Side-chain swaps in a minibinder against ComFB

The target is the competence protein ComFB from a Clostridiaceae bacterium. The site is a helical surface that mixes nonpolar and small polar side chains with charged ones.

Target sequence: MANENMLPDQDVTYLNVMQALVEDKAGKYIQMAGVCPCPRCRIDVVALTLSKMPSKYVVVQKADAVPMLSVYENRYGTALVSSLLAACEQVKAHPRHASGGDEKPRGVAFVR

Starting minibinder, 71 residues: SKKEFTKEMAKDFFEDLKKNTDSEKLAKSLEKLIKDEKKLEEIAKKVQGQEDKEEAAVKEFIKFRRENENS

The two are predicted to dock like this:
């Protein structure tokens, strides 16, 4: 009989599905809401969204770690959408990227 | 499953969004849309052919907000 080394069920990992899902969706919502697409604004949107969403840790096979996001997107539905929209609203109104930050020294530097 | 998105389903979707946000601006915009039955019907009709009906509905909501804001 041949060696019975089938795909072992021990090749698993865990991940925070909410983090993966928000990271996957942030770019789309940034684009739709008209938020600056820079990396800082993206990080701010993701962080704000995750701060309002529950954590959801799941165990997955390493081979399958990414493809199941659509299942969880449907499950969290409107809570995910509303949190992303609110985060985008906040970041659009108060961006923290360097060139568009809340305060520039221009008034101080030039008004003297 | 059937990718059907009726006017009533659109209203329920936006009501759920309103219920899930603590942003006063979003809630006010959503309430305005929810009460606009004509716009809800337009959105339902427009998203009917879309693969991701919820994403399409969100796009229409963002467009609705922009149309109700003057620059």
């Amino acid at each position: 009989m041949a060696n019975e080394n089938m795909l072992p069920d021990q090749d698993v990992t865990y991940l925070n599905v909410m983090q993966a899902l928000v990271e996957d969706k942030a770019g789309k919502y940034i684009q739709m809401a008209g938020v600056c697409p820079c990396p800082r604004c993206r990080i701010d949107v993701v962080a704000l969204t995750l701060s309002k969403m529950p954590s959801k840790y799941v165990v997955v096979q390493k081979a399958d770690a990414v493809p199941m996001l659509s299942v969880y997107e449907n499950r969290y539905g409107t809570a995910l959408v509303s949190s992303l929209l609110a985060a985008c609203e906040q970041v659009k109104a108060h961006p923290r990227h360097a060139s568009g930050g809340d305060e520039k020294p221009r008034g101080v530097a030039f008004v003297r | 499953s059937k990718k059907e998105f009726t006017k009533e389903m659109a209203k329920d979707f936006f009501e759920d969004l309103k219920k899930n946000t603590d942003s006063e601006k979003l809630a006010k915009s959503l309430e305005k849309l929810i009460k606009d039955e004509k716009k809800l019907e337009e959105i339902a009709k427009k998203v009917q052919g879309q693969e991701d009906k919820e994403e399409a509905a969100v796009k229409e909501f963002i467009k609705f907000r922009r149309e109700n804001e003057n620059s």

All structures and effects on binding described here are computed predictions, not experimental measurements. Each candidate is made from, and compared with, the best design so far, called the incumbent. Swaps are always in the binder, and target residues are marked as such.

The first candidate is N20R/E55P. N20, in helix 1, hydrogen-bonds to target T78 and touches target A79; E55, in helix 4, salt-bridges to target K28 and touches target M32. Predicted affinity is essentially unchanged, and the starting design stays. R20 keeps the hydrogen bond, while P55 retains only packing against target K28, suggesting that this salt bridge is dispensable.

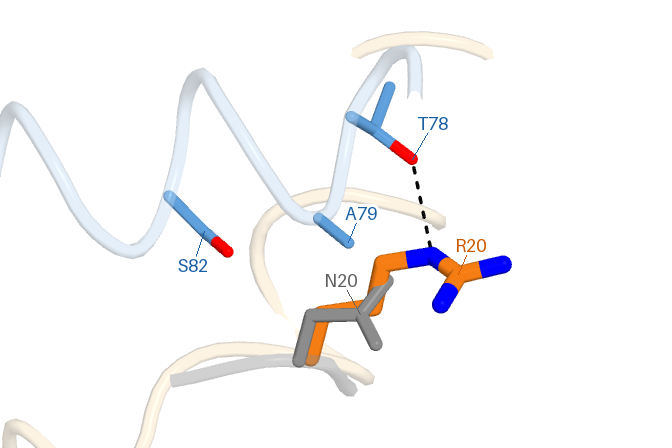
N20R beside target T78, A79 and S82, with the old side chain gray, the new one orange and target residues blue. Each close-up shows one of several predicted models, with close polar atoms joined by dashes; the text goes by what most predictions agree on, which may be fewer bonds.

L17Y/N20S/E55V alters the same positions along with L17, which rests on target T78, V81 and S82 from helix 1. Predicted affinity falls sharply. The binder cannot be placed reliably, so contacts offer no explanation, though tyrosine may be too large for the leucine's place.

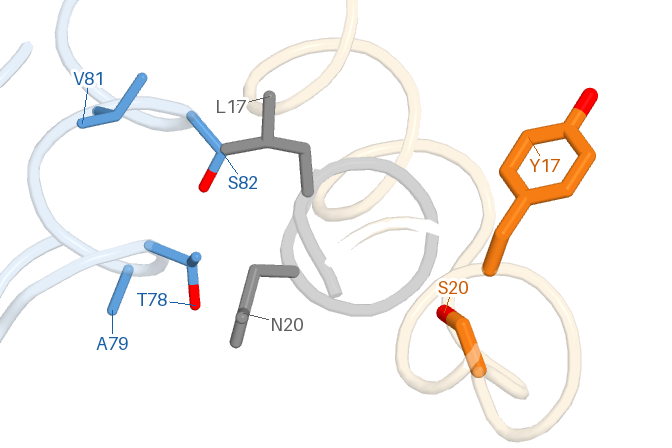
L17Y and N20S laid onto the earlier design's pose, with target T78, A79, V81 and S82.

V58A/R65M changes helix 4, where V58 touches target L85 and R65 forms a salt bridge with target E89. The pair is expected to enhance affinity and becomes the incumbent. A58 meets target Y29, and M65 lies against target E89. Binder K25 now pairs with target E89, and binder D52 with target K25, while S23 loses its hydrogen bond to target E89 and E55 its bridge to target K28. The smaller alanine may let the helix settle differently, but neither swap is tested alone.

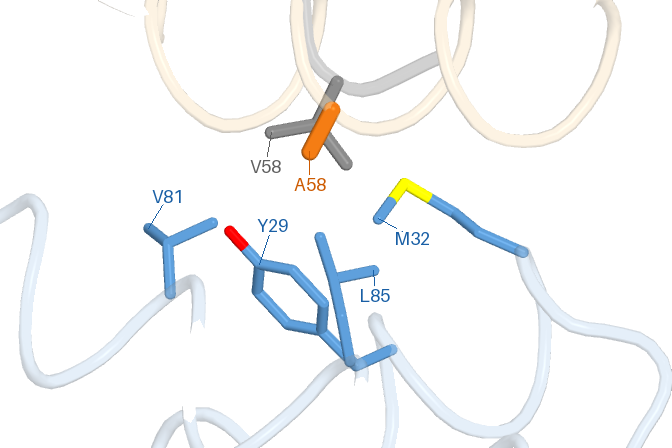
V58A with target Y29, M32, V81 and L85.

A58G/I62F/M65Q replaces both new residues and I62, which packs against target M32, A33 and L85. It is predicted to be strongly deleterious. No dependable pose emerges; glycine could destabilize the helix, and phenylalanine could crowd the nonpolar patch.

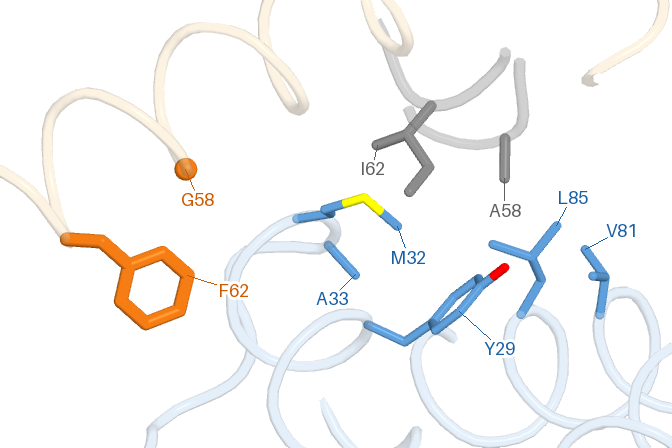
I62F and A58G superimposed on the earlier design's pose, with target Y29, M32, A33, V81 and L85.

In E54W/E55K, the original E54 grazes target Y29, G77 and V81, while E55 pairs with target K25 and touches target K28. A large drop in predicted affinity follows. W54 finds no stable contact, and K55 lies against target K28 and M32 without the salt bridge. A positive charge near the target's lysines is plausibly unfavorable, although the tryptophan may contribute.

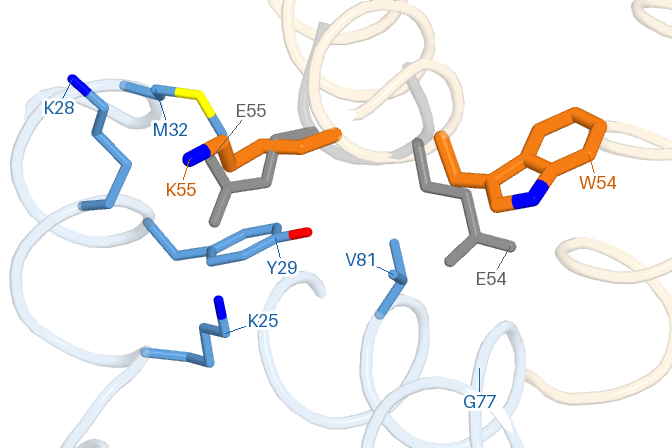
E55K and E54W with target K25, K28, Y29, M32, G77 and V81.

D52W/F61I/M65A involves loop residue D52, paired with target K25 but close to the like-charged target E73, as well as F61 on target L85 and M65 on target E89. It is expected to reduce affinity greatly. W52 rests against target S70 and E73, I61 scarcely reaches target L85, and A65 has no lasting contact. Binder K25 and R66 also lose their salt bridges to target E89, so lost packing and lost charge pairing probably both matter.

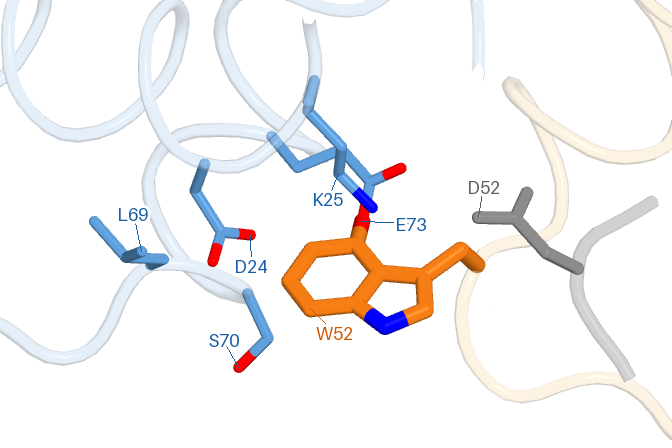
D52W with target D24, K25, L69, S70 and E73.

E15K/L17V combines a position with no steady target contact and the leucine on target T78, V81 and S82. The swaps are predicted to be neutral and are not kept. K15 stays uninvolved, V17 keeps the leucine's partners, and binder F13 gains contact with target V81. A smaller aliphatic residue seems adequate at position 17.

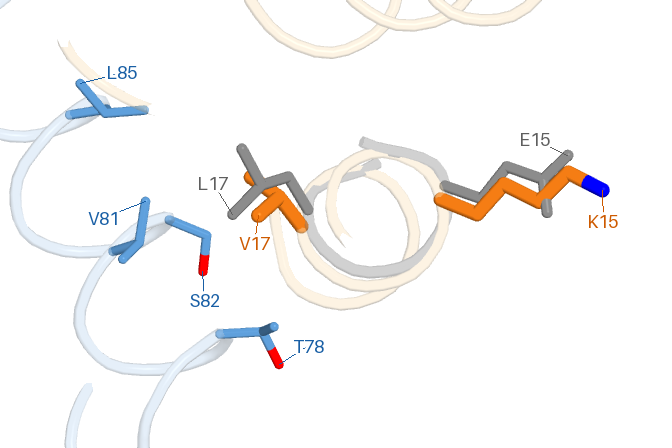
L17V and E15K with target T78, V81, S82 and L85.

L17R/E54N swaps that leucine together with the lightly engaged E54. Predicted affinity falls steeply. N54 remains peripheral, and R17 hydrogen-bonds to target T78 but leaves target V81 and S82. Binder F13 and D16 lose their packing on target T78, and N20 its hydrogen bond, suggesting that a long, charged residue at 17 disturbs the seating of helix 1.

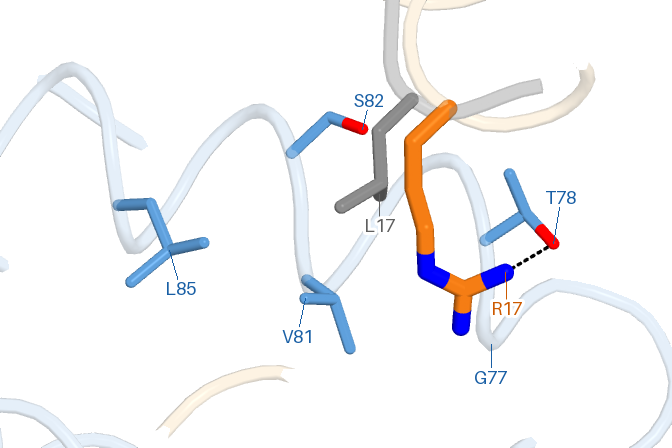
L17R with target G77, T78, V81, S82 and L85.

D52G/A58V/F61Y changes residues that contact target K25, Y29 and L85, respectively. This candidate is predicted to be deleterious. G52 makes no steady contact, while V58 and Y61 both lie against target L85. The missing salt bridge at 52 or the return to valine could be responsible, and a cost from the added hydroxyl cannot be excluded.

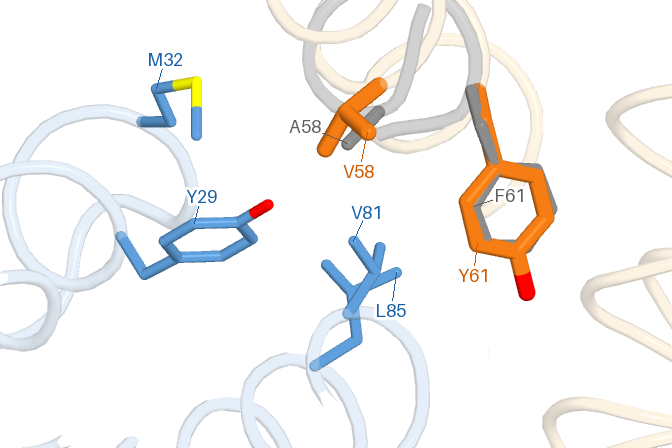
A58V and F61Y with target Y29, M32, V81 and L85.

E4I/L17V pairs a loop residue lacking stable target contact with the leucine over target T78, V81 and S82. Predicted affinity holds about level, and the incumbent stays. I4 remains unengaged and V17 again preserves the packing, supporting the inference that valine is tolerated here.

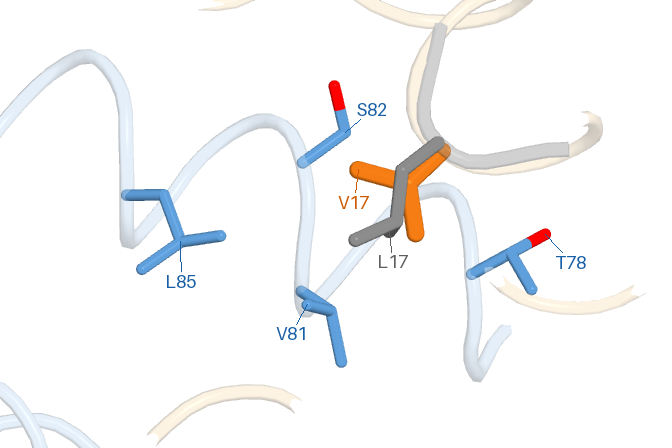
L17V with target T78, V81, S82 and L85.

In T21I/E54Y/M65Y, loop residue T21 initially brushes target S82 and A86, E54 is marginal, and M65 lies on target E89. The combination is expected to reduce affinity. I21 packs against target S82, Y54 meets target G77, and Y65 hydrogen-bonds to target E89. However, F13 leaves target T78, and N20 loses its hold on target T78 and A79, which may outweigh the additions.

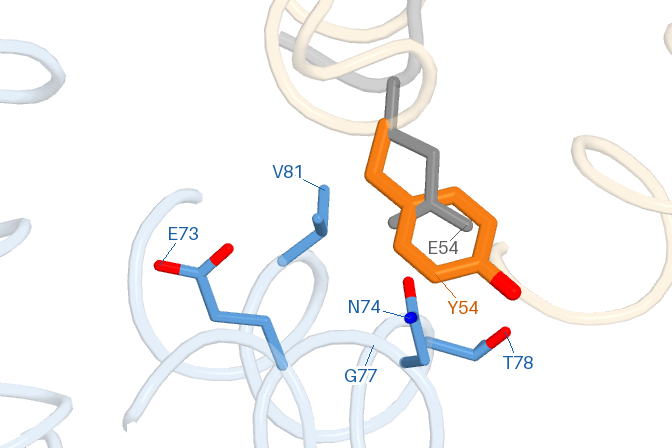
E54Y with target E73, N74, G77, T78 and V81.

D22M/E69Q replaces two loop acids: D22 pairs with target K52, and E69 sits near the like-charged target E89. Predicted affinity falls. M22 has no persistent partner, and Q69 only skims target E89. Losing the salt bridge probably costs more than easing the repulsion returns.

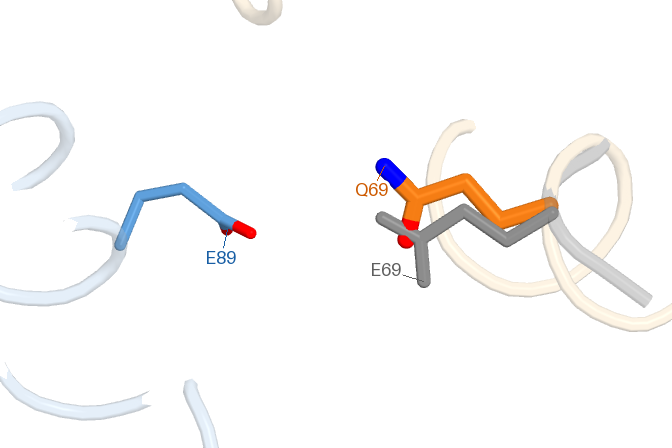
E69Q with target E89.

F13T/K25Y/M65F alters F13, which rests on target T78, and binder K25 and M65, which both engage target E89. It is predicted to be highly deleterious. The pose is too uncertain to assign contacts, but removing an aromatic anchor and a salt bridge together is a plausible cause.

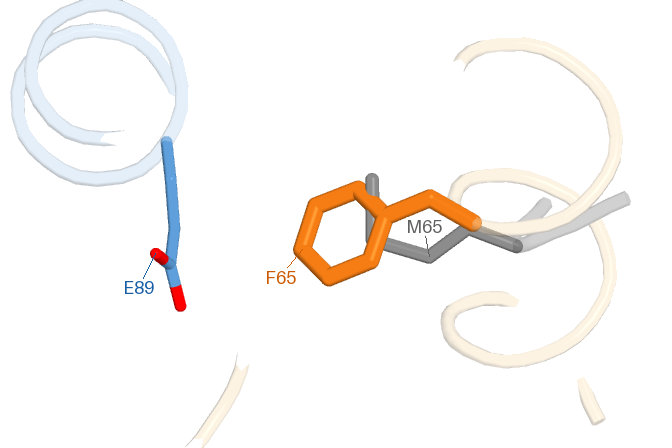
M65F with target E89.

N20K/S23H/E54A changes the asparagine bonded to target T78, a loop serine just reaching target A86, and the peripheral E54. Predicted affinity rises, and this candidate becomes the incumbent. K20 keeps the hydrogen bond and packs along target T78 and A79, while binder D16 gains a hydrogen bond to target T78. H23 lies against target A86 and E89, and A54 remains marginal. Fuller packing at 20 and 23 may explain the gain, though individual contributions are unresolved.

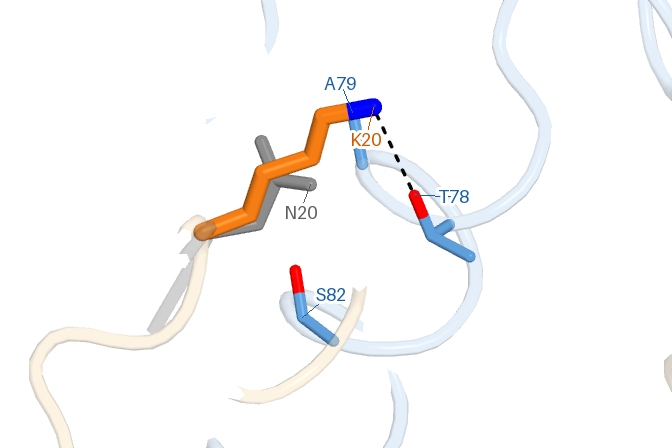
N20K with target T78, A79 and S82.

D16N/K59L/E69Y affects D16, bonded to target T78, K59, resting on target M32, and E69, near target E89. It is expected to reduce affinity substantially. L59 still touches target M32, but N16 and Y69 lack stable contacts, and the binder shifts. F13 and L17 lose their packing on target T78 and K20 its hydrogen bond, which points to disrupted anchoring of helix 1.

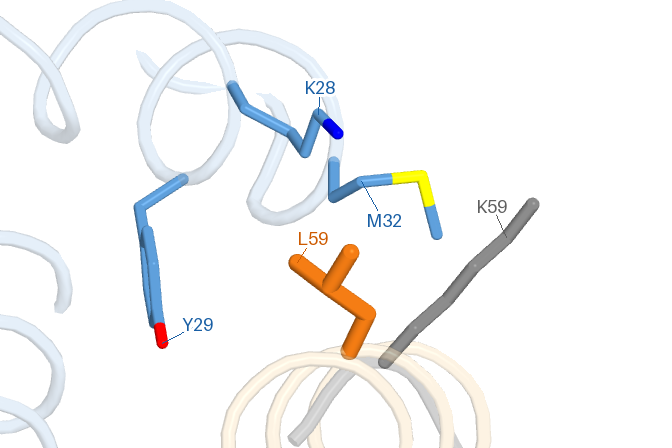
K59L with target K28, Y29 and M32.

D52P/F61V replaces the aspartate paired with target K25 and the phenylalanine against target L85. Predicted affinity drops far below the incumbent's. No reliable placement is found; proline removes a charge and constrains the loop, while valine may be too short to reach target L85.

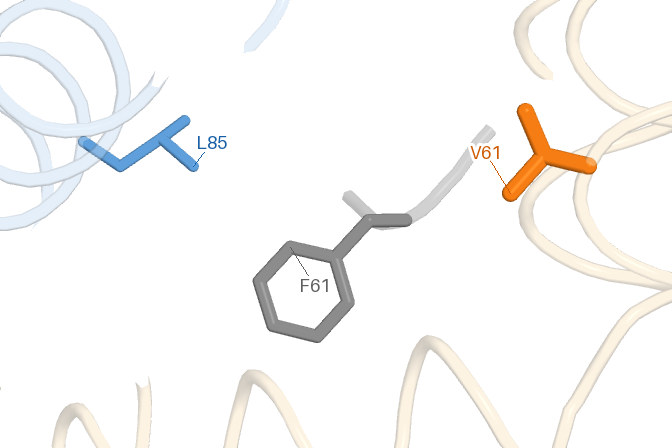
F61V laid onto the earlier design's pose, with target L85.

The best design carries N20K/S23H/E54A/V58A/R65M. Its predicted affinity is far above that of the start, and its interface is modelled with confidence.

Final sequence: SKKEFTKEMAKDFFEDLKKKTDHEKLAKSLEKLIKDEKKLEEIAKKVQGQEDKAEAAAKEFIKFMRENENS

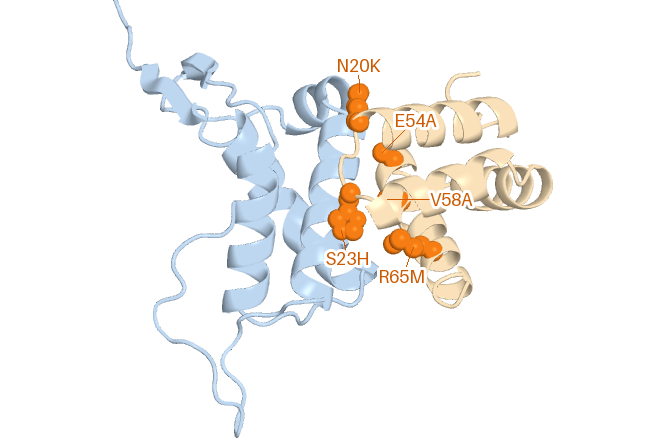
The final complex, with the target pale blue, the binder pale orange and side chains that differ from the start as orange spheres.

The predictions favor a binder whose helix 1 sits closely over target T78, V81 and S82. F13 and an aliphatic residue at 17, leucine or valine, provide packing, while D16 and K20 hydrogen-bond to target T78. In helix 4, they favor a small alanine at 58 against target Y29, with nonpolar F61 and I62 covering target L85, M32 and A33. Binder H23, L26 and M65 extend the packing around target A86 and E89.

Complementary charges surround this core: binder D22 faces target K52, binder D52 and E55 face target K25, and binder K25 and R66 face target E89. The predictions disfavor candidates with arginine or tyrosine at 17, large aromatics at 54 or 65, lysine at 55, or replacements of D16, D22, D52 or F61. Because every candidate combines swaps, and 52 and 61 always change together, these position-level preferences remain inferences.